Recognition of a YCII-related protein by a nanobody

The target was a YCII-related domain-containing protein from Chloroflexota: MFVMIYTQGPAWQTVKTVAELPFYREHSKYMRQVFETGQLLMGGPFLDNQGAIAILDVEDEAQARKIVAHDPFVQARVVEPHLHPWHAYFNQYQARTTPSGS

The starting binder was a nanobody: EVQLVESGGGLVQPGGSLTLSCAASGFTISDYNMAWYRQAPGKKRELVAFINVDGKTLYMDSVKGRFTISRDNAKNSVYLQMNSLRAEDTAVYYCAAGHVDEIDYSWGQGTLVTVSS

The predicted pose of the binder on its target:
């Protein structure tokens, strides 16, 4: 898996909520599509408006980088992406959502 | 080799207009998101206008209604029409290009715009 941390980019504007950022609707639609394919496990904005996190369930870095590159927020430099290979060593979420022996 | 060459900068009076051009070579812009940035003396480089491969645009608030970004994929060029220019628009203007499958941008050398009486 990969973790993606978004920080504020050069097109980031001072806003009360992430929903007011430029390209928010396109970004939201894109992330929903990634989520519906199962490639986004969880994600969302930091509540202090300093950025966001996304957990990507993909096996190789090339696929993870392509998912990140296609994000409208990344394309417009509203955010800066920081992508890392990651292992969910402690994960109670998976115990709730993934049936045993499936 | 990816190259971006800006042109059209110069000295203009407040309230005047300029058109900046960015000619790309070594690649075709059809798969690239394009942008104009600017850097005033002593300030950080900031986004001015952005246009994606589908022609959707983004402008910083201070230039909305005054500046228009456009692309012409057939001429491999991007333009910035600047109207109602103000002293605070004085900066070096940079063209930037980012491939849709890549994170990083390529940059031009810049063209100076000076707005002064």
């Amino acid at each position: 898996m990969f973790v993606m941390i978004y920080t504020q980019g050069p097109a980031w504007q001072t806003v009360k909520t992430v929903a007011e950022l430029p390209f928010y609707r396109e970004h939201s639609k894109y992330m929903r599509q990634v989520f519906e394919t199962g490639q986004l496990l969880m994600g969302g904005p930091f509540l202090d408006n300093q950025g966001a996190i996304a957990i990507l369930d993909v096996e190789d870095e090339a696929q993870a980088r392509k998912i990140v590159a296609h994000d409208p927020f990344v394309q417009a430099r509203v955010v800066e992406p920081h992508l890392h290979p990651w292992h969910a060593y402690f994960n109670q979420y998976q115990a709730r959502t993934t049936p045993s022996g499936s | 080799e990816v190259q971006l060459v800006e042109s059209g900068g110069g000295l203009v009076q407040p309230g005047g207009s300029l058109t900046l051009s960015c000619a790309a070579s070594g690649f075709t812009i059809s798969d690239y998101n394009m942008a104009w940035y600017r850097q005033a003396p002593g300030k950080k480089r900031e986004l001015v206008a952005f246009i994606n491969v589908d022609g959707k645009t983004l402008y910083m608030d201070s230039v909305k209604g005054r500046f228009t970004i456009s692309r012409d994929n057939a001429k491999n060029s991007v333009y910035l029409q600047m109207n109602s220019l103000r002293a605070e628009d004085t900066a070096v203007y940079y063209c930037a290009a980012g491939h849709v499958d890549e994170i990083d941008y390529s940059w031009g050398q810049g063209t100076l715009v000076t707005v002064s009486s």

The site spanned target helices and loops, with residues numbered here sequentially along each chain. From the binder's framework, Tyr37 and Leu47 rested on target Pro10 and Ala11. In its CDR2 loop, Phe50 lay against target Phe23, Gln75 and Ala76, Leu58 covered Pro22 and Phe23, and Lys56 paired with Glu26. In CDR3, Asp101 hydrogen-bonded to target His70, Ile103 met Val68, Ala69 and Pro81, and Tyr105 reached Gln75 and Arg77. All structures and binding effects described, however plausible, were computed rather than measured.

The first step put arginine in place of binder Asn52, and the nanobody ended up with better predicted binding. Asparagine at this CDR2 position had only grazed target Phe23. The longer, positively charged arginine formed a salt bridge with target Glu26, the likely source of the gain. This variant became the parent, the best design so far and the basis for further edits.

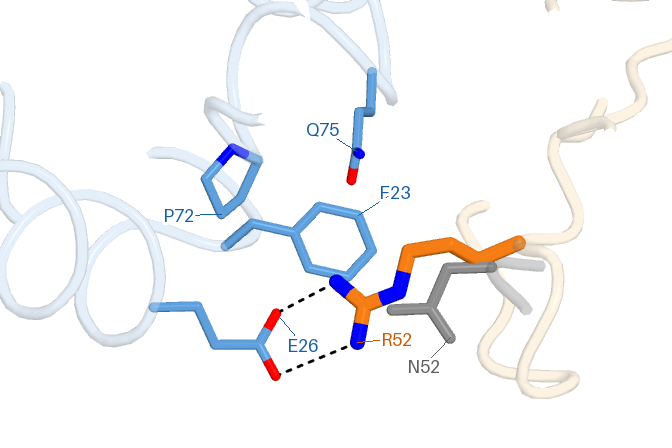
Arginine (orange) in place of binder Asn52 (gray), with target Phe23, Glu26, Pro72 and Gln75 (blue). In every panel, a dashed line is a polar contact in that particular model; the text counts only contacts that most of the models share.

Isoleucine in place of Val100, in the binder's CDR3, made predicted binding little different. Valine had brushed target Ala69, His70 and Gln75, whereas isoleucine made a backbone hydrogen bond to Gln75. Such a bond requires no particular side chain, and it brought no evident benefit. The parent kept valine.

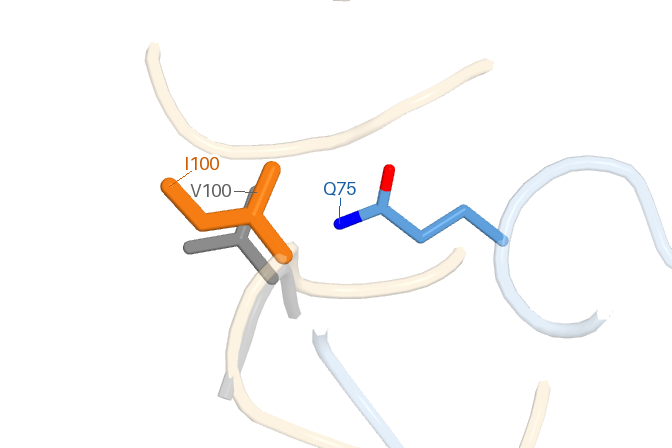
Isoleucine in place of binder Val100, with target Gln75.

With tyrosine in place of Leu58 in CDR2, the binder was predicted to hold the target less firmly. Leucine had lain against target Pro22 and Phe23. Tyrosine kept only Phe23, and binder Arg52 lost its salt bridge to target Glu26. The larger ring may have fitted poorly and disturbed its neighbours, and leucine stayed.

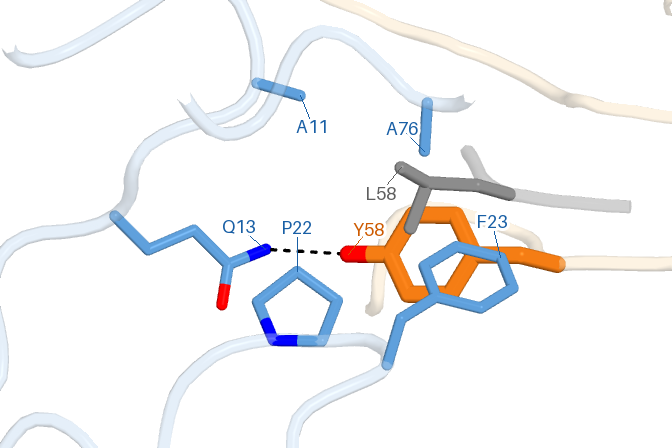
Tyrosine in place of binder Leu58, with target Ala11, Gln13, Pro22, Phe23 and Ala76.

With asparagine in place of binder Lys56, the target was engaged less well in the model than by the parent. The lysine's salt bridge to target Glu26 gave way to faint contact with Phe23 and Glu26, as might be expected of a shorter, neutral side chain. New packing between binder Ile103 and target Val74 apparently did not compensate, and the edit was dropped.

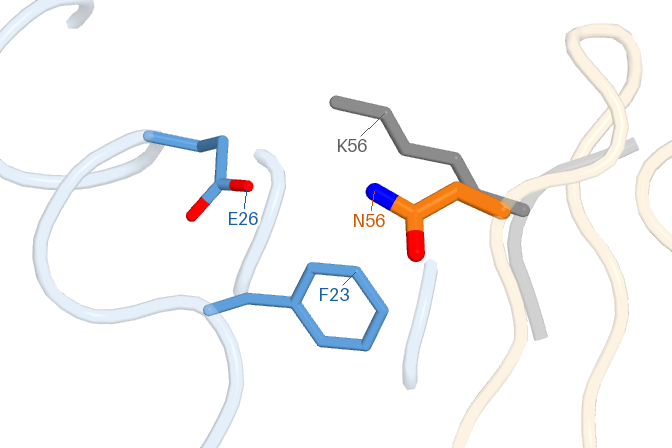
Asparagine in place of binder Lys56, with target Phe23 and Glu26.

The next mutant carried glutamine in place of binder Tyr105; predicted binding was enhanced. Tyrosine had hydrogen-bonded to the backbone of target Gln75 and leaned on Arg77. Glutamine stayed against Arg77 and hydrogen-bonded to it instead. A smaller, neutral polar group may have suited this spot better than the ring. The edit joined Arg52 in the parent.

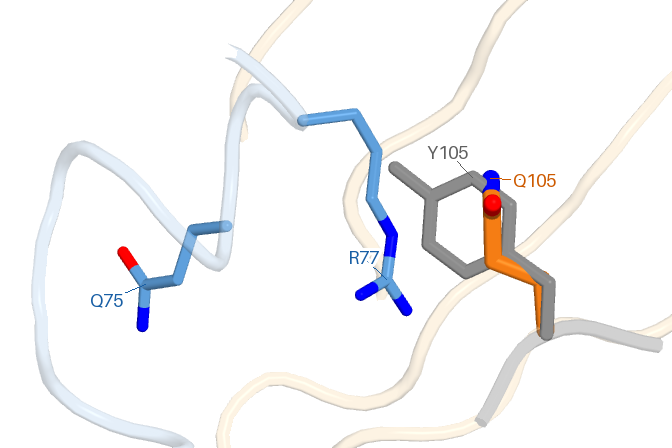
Glutamine in place of binder Tyr105, with target Gln75 and Arg77.

As for methionine in place of Leu58, the binder ended up with far worse predicted binding. The side chain's partners changed from target Pro22 and Phe23 to Phe23 and Glu26, while binder framework residue Met60 parted from target Ala11. Hydrophobicity alone seemed insufficient, suggesting that leucine's branched shape mattered. The parent was unchanged.

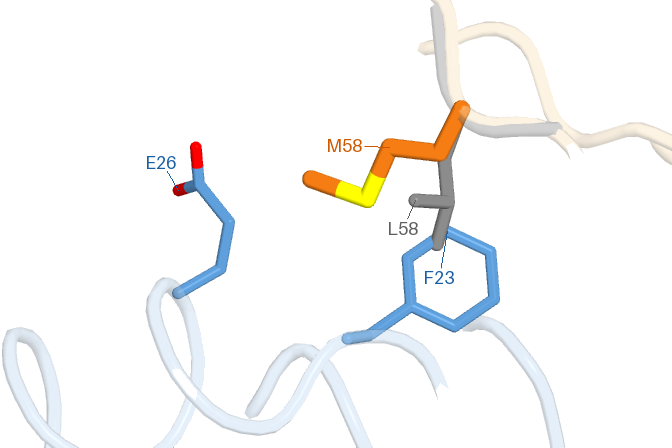
Methionine in place of binder Leu58, with target Phe23 and Glu26 and the old binder laid onto the new pose.

Tyrosine in place of binder Val100, together with threonine in place of Ile103, made predicted binding far weaker. In the parent, Val100 by now had a backbone hydrogen bond to target Gln75. Ile103 had one to Arg77 and nestled against Arg65, Val68, Ala69 and Pro81. The variant could not be placed reliably on the target, so its contacts offered no explanation and neither edit could be singled out. Both were discarded.

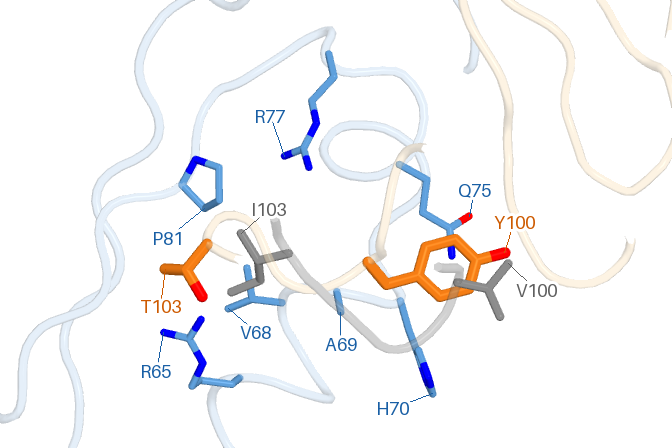
Tyrosine and threonine in place of binder Val100 and Ile103, laid onto the parent's pose, with target Arg65, Val68, Ala69, His70, Gln75, Arg77 and Pro81.

With leucine in place of Asp101 in CDR3, the binder was expected to hold the target far less firmly. Aspartate had hydrogen-bonded to His70 on a target helix, which a leucine side chain cannot do. Losing that polar pairing was a plausible cause, although no dependable arrangement of the complex emerged to confirm it. Aspartate was retained.

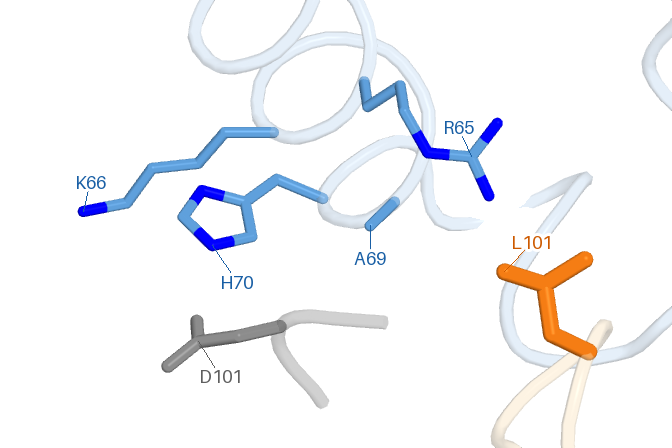
Leucine in place of binder Asp101, laid onto the parent's pose, with target Arg65, Lys66, Ala69 and His70.

With glutamate in place of binder Gln105, modelled engagement of the target was worse than the parent's. Glutamate still lay against target Arg77 and exchanged the hydrogen bond for a salt bridge, so the contacts did not explain the loss. The cost of stripping water from a charged group may have exceeded the return from pairing it. Glutamine remained.

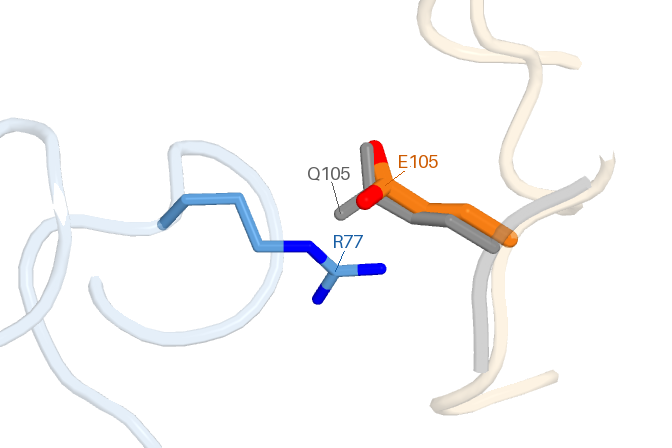
Glutamate in place of binder Gln105, with target Arg77.

Another mutant had arginine in place of binder Val100 and glutamine in place of Ile103; predicted binding was greatly diminished. The parent's backbone bonds to target Gln75 and Arg77 could not be followed into the variant, whose position was too uncertain. Polar side chains may have been ill suited to the nonpolar surface around target Val68 and Ala69, but the two effects were inseparable. Neither edit was kept.

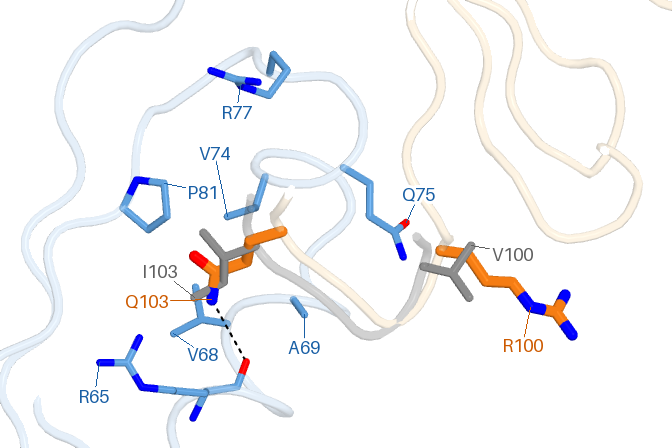
Arginine and glutamine in place of binder Val100 and Ile103, with target Arg65, Val68, Ala69, Val74, Gln75, Arg77 and Pro81.

When isoleucine was tried again in place of Val100, now alongside Gln105, the binder ended up binding about as well as before in the prediction. This time the backbone bond to target Gln75 disappeared, leaving light contact with Ala69, His70 and Gln75, and binder Gln105 lost its hydrogen bond to target Arg77. Neither bond therefore appeared decisive. Valine again stayed.

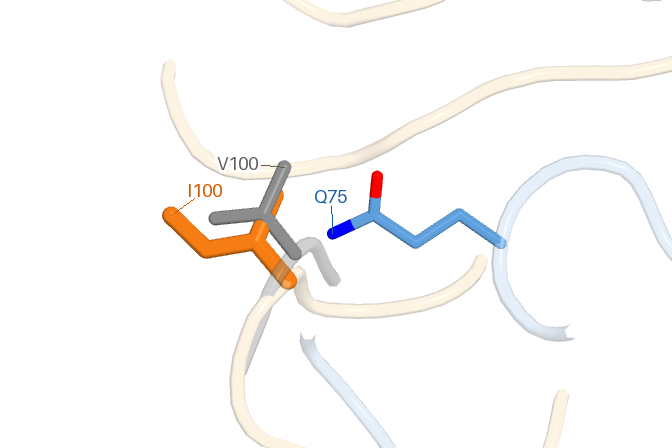
Isoleucine in place of binder Val100, with target Gln75.

Tyrosine in place of binder Phe50, combined with valine in place of Ile103, made computed binding much weaker. Tyrosine preserved the ring's contacts with target Phe23, Gln75 and Ala76 and added hydrogen bonds to the backbone of Gln75 and Ala76. The shorter valine kept target Ala69 and the backbone bond to Arg77, but traded Arg65, Val68 and Pro81 for Val74. Either poorer packing or an awkwardly buried hydroxyl could have been responsible, and both edits were set aside.

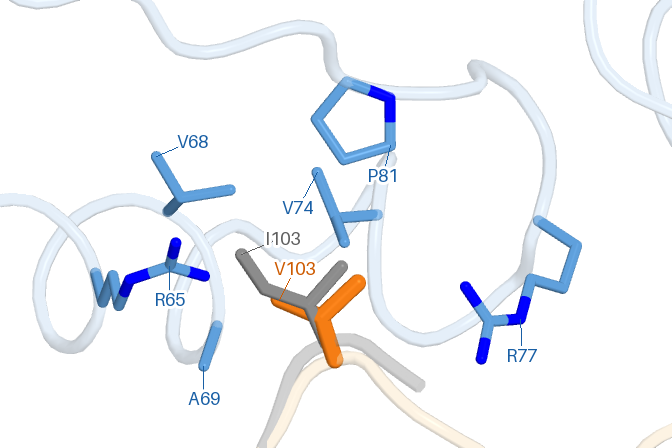
Valine in place of binder Ile103, with target Arg65, Val68, Ala69, Val74, Arg77 and Pro81.

With arginine in place of Ile103 as the only edit, the binder was predicted to hold the target much less firmly. Isoleucine had occupied a largely nonpolar patch formed by target Val68, Ala69 and Pro81, bordered by Arg65. A long cation probably suited neither the patch nor the neighbouring positive charge, though the variant gave no trustworthy bound structure. The parent kept isoleucine.

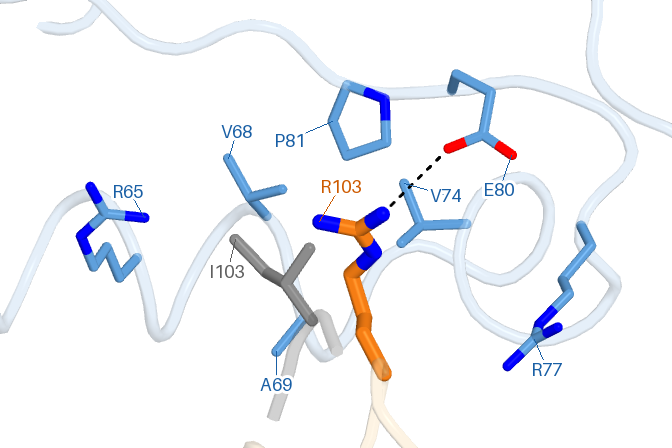
Arginine in place of binder Ile103, with target Arg65, Val68, Ala69, Val74, Arg77, Glu80 and Pro81.

With phenylalanine in place of binder Ile29 and glutamate in place of Asp104, the target was predicted to be engaged better than by the parent. Position 29, in CDR1, made no lasting target contact before or after. In CDR3, aspartate had only skimmed target Arg65 and Arg77, whereas glutamate, longer by a methylene group, formed a salt bridge with Arg65. Binder Gln105 meanwhile lost its hydrogen bond to target Arg77. The new bridge may have helped, but so might a change within CDR1, as neither edit was tested alone. Both passed into the parent.

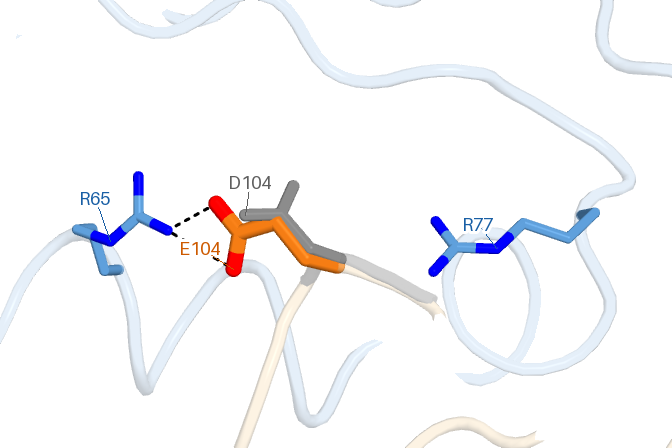
Glutamate in place of binder Asp104, with target Arg65 and Arg77.

A further mutant bore aspartate in place of binder Leu58; computed binding was sharply diminished. Aspartate kept leucine's contact with target Pro22 but lost Phe23, and binder Met60 came away from target Ala11. A short, charged side chain was presumably a poor partner for the nonpolar proline and phenylalanine rings. The edit was not adopted.

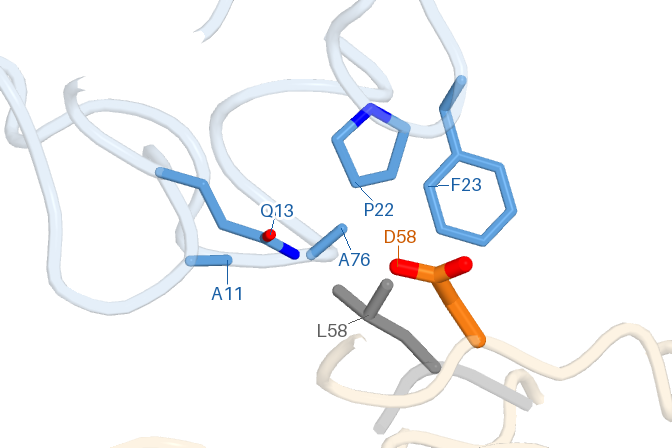
Aspartate in place of binder Leu58, with target Ala11, Gln13, Pro22, Phe23 and Ala76.

As for lysine in place of Arg52, the binder ended up with much poorer predicted binding. Arginine had both rested on target Phe23 and paired with Glu26, and lysine kept only the Phe23 contact. Binder Lys56 also left Phe23, although binder Gln105 regained its hydrogen bond to target Arg77. Since the charge was conserved, the reach and geometry of the guanidinium group probably mattered. Arginine was retained.

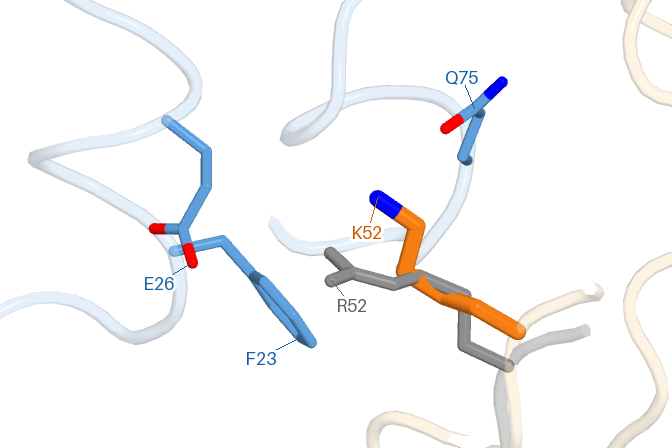
Lysine in place of binder Arg52, with target Phe23, Glu26 and Gln75.

Threonine in place of binder Ile103, this time alone, made predicted binding weaker. It kept target Ala69 and the backbone bond to Arg77 but exchanged Arg65 and Val68 for Val74 and Pro81. The salt bridge from binder Glu104 to target Arg65 was also lost. The smaller, more polar side chain seemed to cover the helix less well, and the edit was dropped.

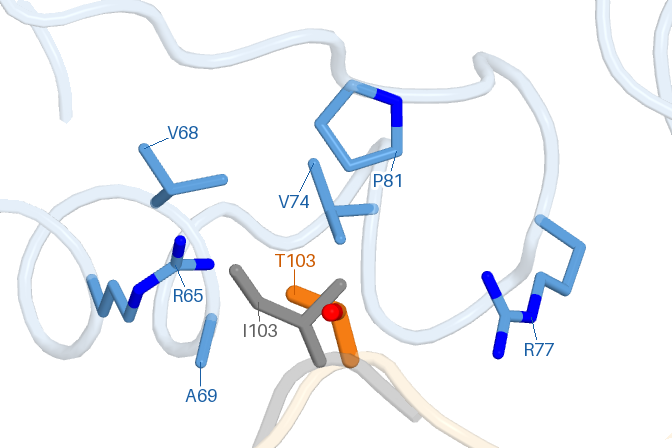
Threonine in place of binder Ile103, with target Arg65, Val68, Ala69, Val74, Arg77 and Pro81.

The best design overall carried Phe29, Arg52, Glu104 and Gln105. Its predicted binding was far better than that of the starting nanobody, and its interface was modelled with moderate confidence.

Its sequence was: EVQLVESGGGLVQPGGSLTLSCAASGFTFSDYNMAWYRQAPGKKRELVAFIRVDGKTLYMDSVKGRFTISRDNAKNSVYLQMNSLRAEDTAVYYCAAGHVDEIEQSWGQGTLVTVSS

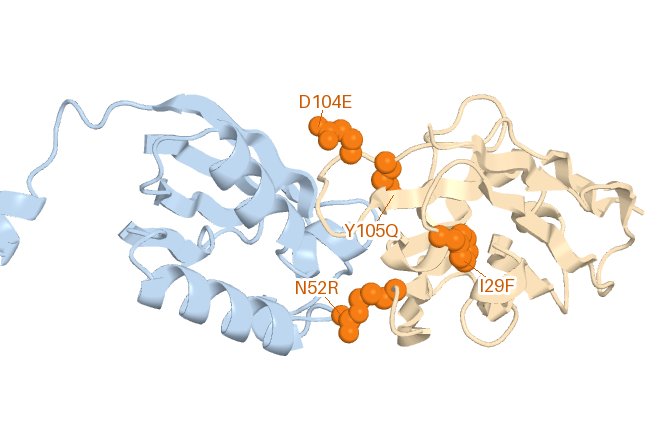
The whole final complex, with the target pale blue, the binder pale orange and the side chains that differ from the start as orange spheres.

The predictions favored closely fitted nonpolar side chains flanked by charged ones of sufficient reach. Around target Phe23, this meant binder Phe50 and especially Leu58, which spanned Pro22 and Phe23 where tyrosine, methionine and aspartate did not. Beside them, arginine at binder position 52 paired with target Glu26, and lysine was preferred to asparagine at 56, although in the best design it rested on Phe23 without its earlier salt bridge. Binder Tyr37, Leu47 and Met60 covered the target's Pro10 and Ala11 but were never varied.

In the binder's CDR3, the predictions favored valine or isoleucine at 100, aspartate at 101 facing target His70, isoleucine at 103 against target Val68 and Ala69, and neutral glutamine at 105 beside target Arg77. Glutamate at 104, paired with target Arg65, was supported only in company with binder Phe29. They argued against polar or charged residues at 103, a hydrophobic replacement at 101 and a negative charge at 105. They also cautioned against assuming that a similar side chain would serve at 52 or 58, or that an added hydrogen bond or salt bridge would by itself improve a design.